# Antibody mutations at a histidine kinase interface

The target was a histidine kinase: MNTNKKNIDLSVICDDHWDVVFDHLRLGFWELSIATGILRSTRSFKENFGYPPDGVLNYESVLGLILPEDLDHVQDEIELTVTREKNSYDVLYRIRRPDGKIRWIKADGILSQQDGESLKLIGTTLDVTDLKPS

The starting antibody Fv, numbered sequentially along each chain, was: VH: QVQLVQSGAEVKKPGASVKVSCKGSGYNVKLYFIHWVRQAPGQRLEWIGEIRVYDGVTKYNQKFKGRVTLTVDISASTAYMELSSLRSEDTAVYYCARAREYVRSNFDIWGQGTLVTVSS VL: DVVMTQSPLSLPVTPGEPASISCRSSQSLVTEDGETRVNWYLQKPGQSPQLLIYGVPYRASGVPDRFSGSGSGTDFTLKISRVEAEDVGVYYCMQGTYYPYTFGQGTKVEIK

The predicted pose of the binder on its target:
């Protein structure tokens, strides 16, 4: 039974309020299909990048927002995780939002494969600009 | 600095083969694709094919089916394009270019080009 | 194969003035995930091509903001807001949605 237990049993706290809690925290969720490069993301993910929560924000669009100085590092870390040279994706990078403001993004991710599905990189983003000492 | 450096110009006769090299430096070469593109005099650019450096997986433009072979030597950070059964129409400048896995058509760095002349 | 058709093929310009290049594909380039892989390259005289624009509107690293890309579906445009002498050369659009990747004919931009 312990092997089937998740780290967090969200049913203990509330049934259908996880999206409200995560959105309150401004925690973005994302998944990247390894086979296709298709990026799917939550409303808070899009807001972290300064996009409308119901807008379209694909992988190339995200790359276009990352500052040029940070871009190679971010892409290297994704691809090293995908090739299993690293166990997880864990990066801190800067973006220029469409409104021109510079923000710091903390992104974390792991490889995941569910029954009958192709391999994905799944993870979170958080805008940490206001948390960084200056 | 990030760069791709190609082998020098070649002059070949019809029916021969040519092998052009493309050495990458200044970046993690094995995380990229190498693409090959040619440009005949006064013509548009033409995509020949791609190779993933990590594992050597290739895709070819069917126009060159059976005549082109792309390979890599990871330890030398060098990709190769071999074109066989050369014809005068194959006279062109041959470029290599790199791209990332998930933005495979974004050729952000190009080699200097290799002129291959096929004369009868 | 997807055919990319550029217009005009020759574009004489006066420095400081805007320029616009059109590129049309023979079929829609929008994928199911909403990506459109249309790139623009500049080949200056005697040089290799260089990436200017990728994924329709995104400028490559180091590309001045006077260059902008737009479009969707089958119709794409590269604009230069104020042409400079260093901008001369042949501009190519390229589609990277379907194999084989294909380029337009090129638009030669030159100072008149």
């Amino acid at each position: 039974m312990n092997t089937n237990k998740k780290n967090i049993d969200l049913s203990v706290i509330c049934d259908d309020h996880w999206d409200v809690v995560f959105d309150h925290l401004r925690l973005g969720f994302w998944e990247l299909s390894i086979a296709t490069g298709i990026l799917r993301s939550t409303r808070s993910f899009k807001e972290n990048f300064g996009y409308p929560p119901d807008g379209v924000l694909n992988y190339e669009s995200v790359l276009g927002l990352i500052l040029p100085e940070d871009l190679d590092h971010v892409q290297d870390e994704i691809e090293l995780t995908v090739t299993r040279e690293k166990n997880s994706y864990d990066v801190l990078y800067r973006i220029r939002r469409p409104d021109g403001k510079i923000r710091w993004i903390k992104a974390d991710g792991i490889l995941s494969q569910q029954d009958g599905e192709s391999l994905k990189l799944i993870g979170t983003t958080l805008d940490v600009t206001d948390l960084k000492p200056s | 600095q990030v760069q791709l450096v190609q082998s020098g110009a070649e002059v070949k006769k019809p029916g021969a083969s040519v092998k052009v090299s493309c050495k990458g430096s200044g970046y993690n070469v094995k995380l990229y694709f190498i693409h090959w593109v040619r440009q005949a005099p006064g013509q548009r650019l033409e995509w020949i094919g791609e190779i993933r450096v990590y594992d050597g997986v290739t895709k070819y433009n069917q126009k060159f089916k059976g005549r082109v072979t792309l390979t890599v030597d990871i330890s030398a950070s060098t990709a190769y394009m071999e074109l066989s059964s050369l014809r005068s129409e194959d006279t062109a400048v041959y470029y290599c270019a790199r791209a990332r896995e998930y933005v495979r058509s974004n050729f952000d760095i190009w080699g200097q080009g290799t002129l291959v002349t096929v004369s009868s | 194969d997807v055919v990319m058709t550029q217009s005009p093929l020759s574009l004489p310009v006066t420095p400081g003035e805007p320029a616009s290049i059109s590129c049309r594909s023979s079929q829609s380039l929008v994928t199911e995930d909403g990506e459109t892989r249309v790139n623009w390259y500049l080949q200056k005289p005697g040089q290799s091509p260089q990436l200017l624009i990728y994924g329709v509107p995104y400028r490559a690293s180091g590309v001045p903001d006077r260059f902008s890309g737009s479009g969707s579906g089958t119709d794409f445009t590269l604009k230069i807001s104020r042409v400079e002498a260093e901008d001369v050369g042949v501009y190519y659009c390229m589609q990277g949605t379907y194999y084989p990747y294909t380029f337009g004919q090129g638009t030669k931009v030159e100072i008149k």

All structures and outcomes here were predicted by a model, not measured in an experiment.

## 1. VH E101I

The first design put isoleucine in place of VH E101, a CDR-H3 glutamate that only grazed target E79. The mutation severely compromised predicted affinity. The model could not place the antibody reliably, and so faint an original contact did not explain so large a loss. The starting design remained the parent.

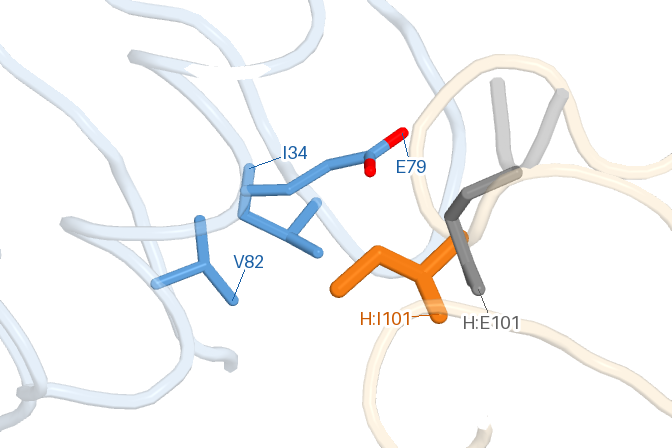
VH E101I near target I34, E79 and V82, with the old side chain in gray, the new one in orange and target residues in blue. Here and below, any dashes link polar atoms that lie close in one sampled model; the description keeps to bonds found in a majority of the models.

## 2. VL D33L

In CDR-L1, VL D33 rested against target I38. Per the model, changing it to leucine probably lowered affinity a great deal. No dependable binding mode emerged. Although leucine seems a natural partner for isoleucine, its larger branched side chain may not have fitted here.

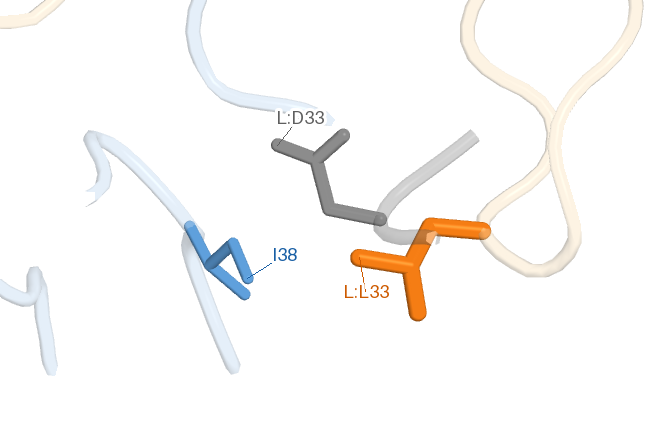
VL D33L beside target I38.

## 3. VL G34L

Next door, VL G34 brushed target N58 and was also changed to leucine. This variant was predicted to perform far worse than the parent. Its placement was uncertain, but glycine needs little room and allows unusual backbone angles, and the loop may have relied on either property.

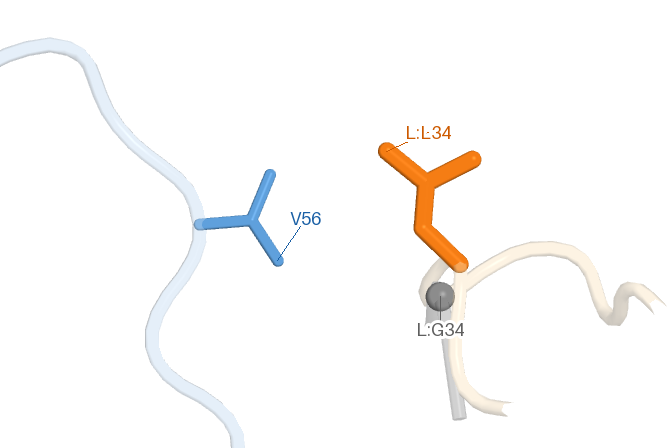
VL G34L near target V56.

## 4. VL G55Y

Tyrosine replaced VL G55, a CDR-L2 glycine in marginal contact with target E60. Relative to the parent, modelled binding deteriorated sharply. The model settled on no convincing complex, possibly because an aromatic ring needed more space than this position offered.

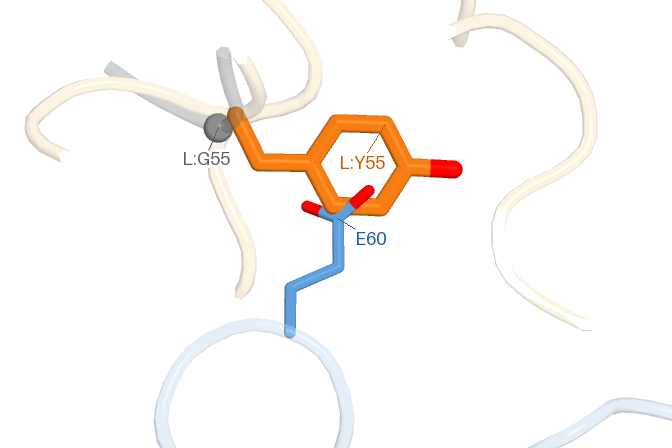
VL G55Y near target E60, with the variant laid onto the parent's pose.

## 5. VH Y102L

VH Y102 in CDR-H3 lay against target L32, I34, G37 and Y59 and hydrogen-bonded to the backbone of I34. With leucine in its place, the predicted strength of binding grew, and this design became the parent.

Leucine kept target L32, I34 and Y59 but gave up G37 and the hydrogen bond. Elsewhere, VL R37 gained a hydrogen bond to the target T36 backbone, VL E35 reached target I38, VL Y58 traded target G64 for E60, and VH V103 lost target L63. A smaller aliphatic side chain probably suited this largely hydrophobic patch and let the neighboring loops settle differently.

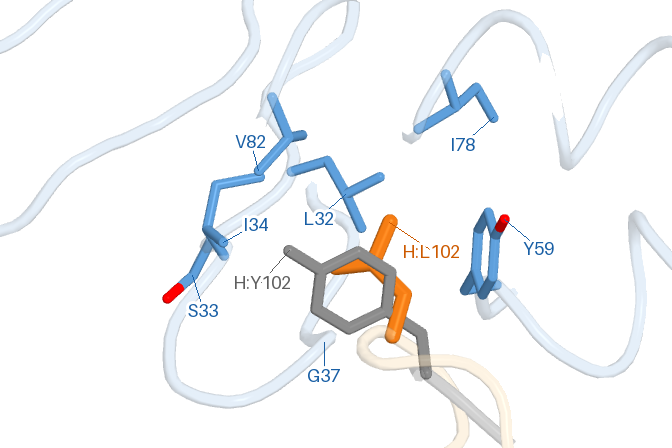
VH Y102L among target L32, S33, I34, G37, Y59, I78 and V82.

## 6. VH R104L

Farther along CDR-H3, VH R104 hydrogen-bonded to the backbone of target I34 and A35. For a leucine there, the computed binding outlook was strongly negative. No trustworthy pose remained. Arginine can donate hydrogen bonds to backbone carbonyls, whereas leucine's side chain cannot, so the loop may have lost an anchor.

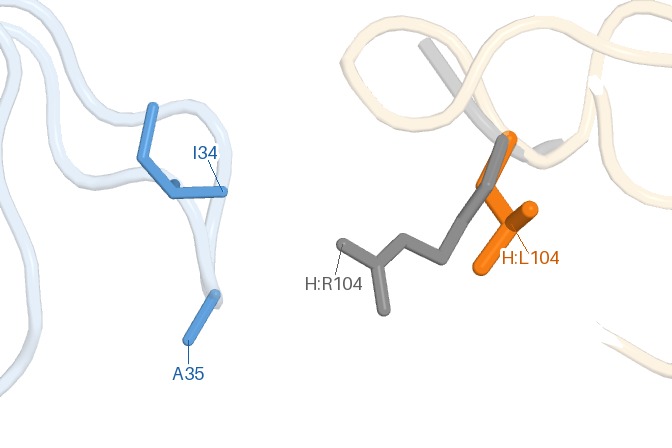
VH R104L beside target I34 and A35.

## 7. VH R100Y

VH R100 in CDR-H3 formed salt bridges with target D72, D76 and E79 and leaned on Q75 and E79. Mutating it to tyrosine badly compromised predicted affinity. The antibody adopted a different pose, with the tyrosine against target Y59 and hydrogen-bonded to the E60 backbone. The positive charge had probably helped hold the loop over the target's acidic helix.

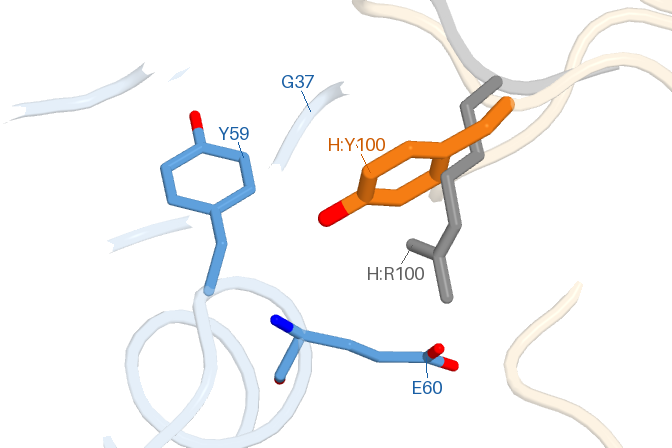
VH R100Y with target G37, Y59 and E60, with the parent laid onto the new pose.

## 8. VL D33A

This design shortened VL D33, still against target I38, to alanine. According to the model, the mutation probably left affinity about the same, and it was not carried forward. Alanine also touched target I38. The charge thus seemed dispensable in this parent, suggesting that leucine's earlier problem was size or shape.

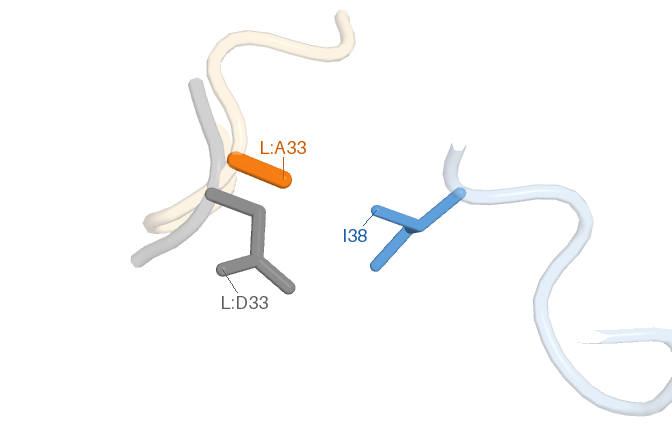
VL D33A beside target I38.

## 9. VL E35S

Serine replaced VL E35, a CDR-L1 glutamate in contact with target I38 and N58. The variant was predicted to perform better than the parent and took its place.

Serine retained only target N58, but its neighbors engaged more: VL E32 met target I38, and VL D33 hydrogen-bonded to the target L39 backbone. VH E101 also reached target I34, while VH V103 and N106 lost their contacts with target E60. In the starting design, the glutamate had sat near the like charge of target E60, so a small neutral residue may have eased repulsion as well as crowding.

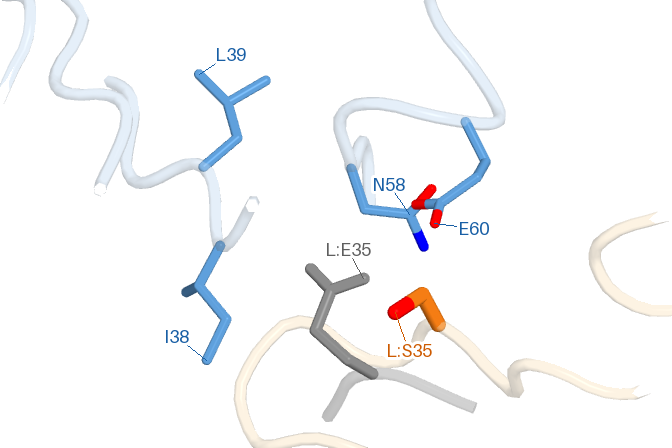
VL E35S with target I38, L39, N58 and E60.

## 10. VL R37A

VL R37 in CDR-L1 made a salt bridge with target E60 and a hydrogen bond to the target T36 backbone. When it was trimmed to alanine, predicted binding deteriorated relative to the parent. Alanine made no lasting contact with the target, and the missing polar links were the likely cost.

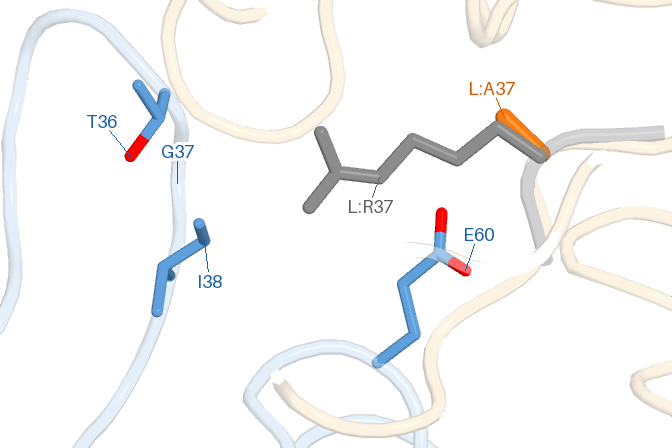
VL R37A with target T36, G37, I38 and E60.

## 11. VL G34R

VL G34, now lightly touching target V56 and N58, became arginine. The computed strength of binding shrank. Arginine merely skimmed target N58, while VL D33 lost its hydrogen bond to target L39, VL E32 left target I38, and VH E101 left target I34. As with leucine, a large side chain here may have disturbed the fit of CDR-L1.

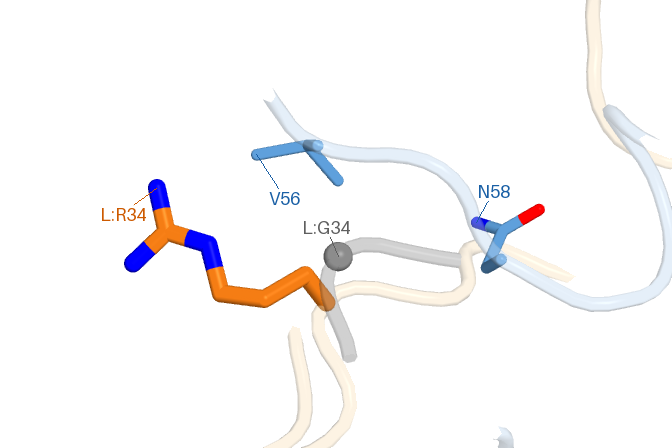
VL G34R near target V56 and N58.

## 12. VH R100D

Aspartate reversed the charge of VH R100, the partner of target D72, D76 and E79. The predicted outlook for binding was strongly negative. The model found no reliable docking arrangement, plausibly because an acid now faced a cluster of acids.

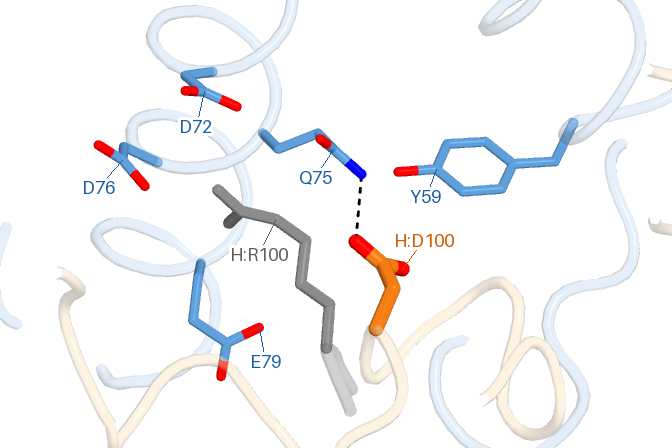
VH R100D with target Y59, D72, Q75, D76 and E79.

## 13. VH R104P

In this parent, VH R104 still hydrogen-bonded to the backbone of target I34 and A35 and also rested on A35. A proline mutation compromised predicted affinity. Proline had no stable target contact, and VH E101 slipped away from target I34. Like leucine, proline lacks a side-chain hydrogen-bond donor, which probably contributed to both losses.

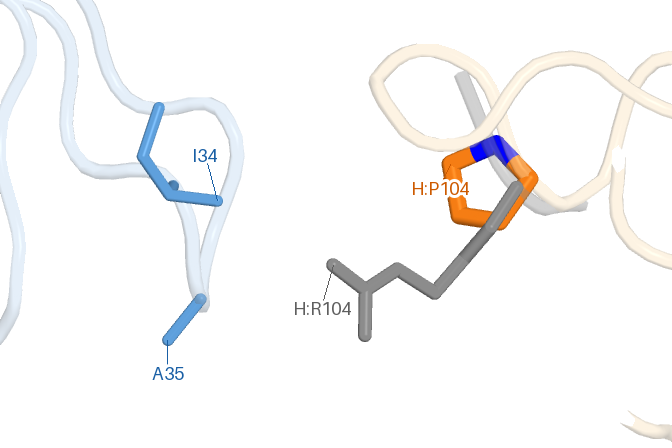
VH R104P beside target I34 and A35.

## 14. VH E101I

Isoleucine again replaced VH E101, which now lay against target I34 in a parent carrying VH Y102L and VL E35S. Per the model, the mutation probably boosted affinity, and the design became the new parent.

Isoleucine settled against E79 and V82 on the target helix, and VH L102 gained those same residues while leaving target I34. The salt bridge from VH K30 to target E85 disappeared. Nonpolar packing, with less negative charge near an acidic helix, likely outweighed that loss. The same mutation had been very damaging in the first design, so its value apparently depended on one or both intervening changes.

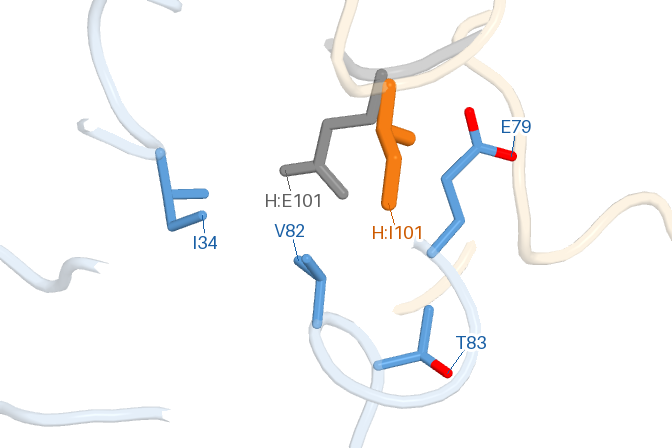
VH E101I with target I34, E79, V82 and T83.

## 15. VH L102Y

This design restored tyrosine at VH L102, which sat among target L32, Y59, I78, E79 and V82. The variant was predicted to perform far worse than the parent.

Tyrosine kept these partners except V82. VL Y58 gained a hydrogen bond to target S61, but VH R100 lost its salt bridge to target D72, VH L31 lost target D76, and VL D33 lost its backbone hydrogen bond to target N58. The bulkier ring probably nudged the wider interface out of alignment.

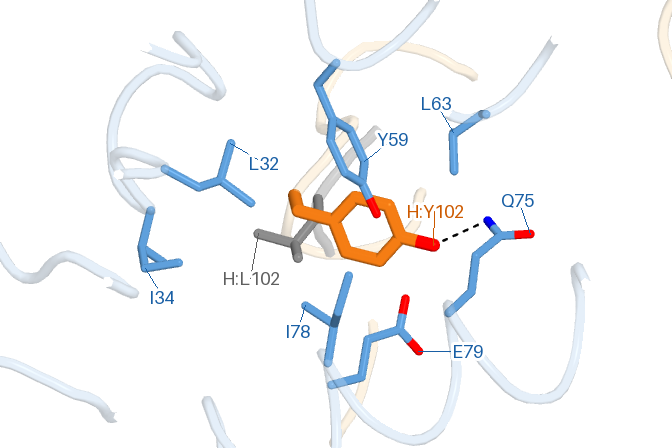
VH L102Y among target L32, I34, Y59, L63, Q75, I78 and E79.

## 16. VH I101Y

Tyrosine next replaced VH I101, which pressed against target E79 and V82. Compared with the parent, modelled binding deteriorated steeply.

The ring made only glancing contact with target E79 and T83. VH L102 withdrew from target I78, E79 and V82 and returned to I34, and VH K30 regained its salt bridge with target E85. A compact aliphatic residue seemed better able to seat this stretch of CDR-H3 on the helix.

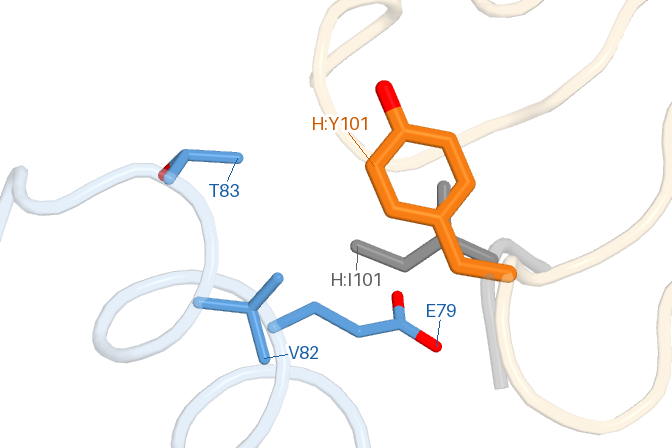
VH I101Y with target E79, V82 and T83.

## 17. VH R52W

In CDR-H2, VH R52 scarcely reached target I34. With tryptophan there, the expected strength of binding shrank, and the parent was kept.

Tryptophan met target V82. VH L31 and Y54 made new contacts with target T83, and VH K30 paired with target E85. However, VH L31 lost target D76, and VH L102 lost target E79 and V82. The added contacts toward the end of the helix may have come at the expense of more valuable CDR-H3 packing.

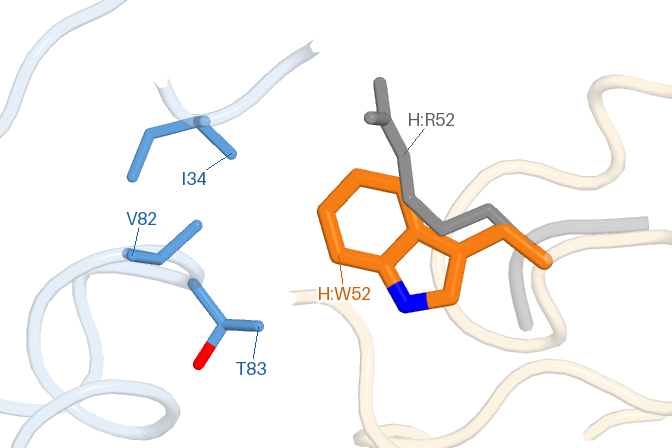
VH R52W with target I34, V82 and T83.

## The best design and what the predictions favored

Design 14, combining VH E101I, VH Y102L and VL E35S, ranked highest, with a confidently modelled interface and far better predicted binding than the start.

Its sequence was: VH: QVQLVQSGAEVKKPGASVKVSCKGSGYNVKLYFIHWVRQAPGQRLEWIGEIRVYDGVTKYNQKFKGRVTLTVDISASTAYMELSSLRSEDTAVYYCARARILVRSNFDIWGQGTLVTVSS VL: DVVMTQSPLSLPVTPGEPASISCRSSQSLVTEDGSTRVNWYLQKPGQSPQLLIYGVPYRASGVPDRFSGSGSGTDFTLKISRVEAEDVGVYYCMQGTYYPYTFGQGTKVEIK

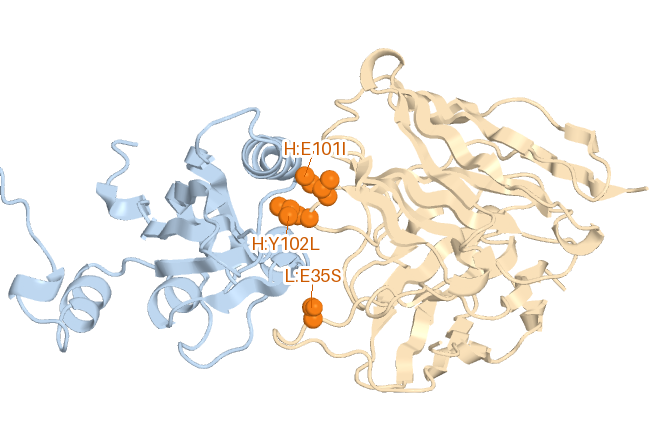
The whole final complex, with the target in pale blue, the antibody in pale orange and the side chains that differ from the start as orange spheres.

The predictions favored a CDR-H3 with an aliphatic center flanked by arginines. VH R100 paired with the acidic target residues D72, D76 and E79, while VH R104 held the backbone of target I34 and A35. Between them, VH L102 fitted among target L32, Y59, I78, E79 and V82. VH I101 covered target E79 and V82, though it helped only in the parent that already carried the other two mutations.

In CDR-L1, the model preferred arginine at VL 37, facing target E60 and the nearby backbone, and small residues before it: aspartate or alanine at VL 33, glycine at VL 34 and serine over glutamate at VL 35.

The predictions argued against replacing those anchoring arginines, against tyrosine at VH 101 or 102, and against extra bulk at VL 33, VL 34, VL 55 or VH 52. On this surface, they favored matched charges and compact hydrophobic side chains over large rings.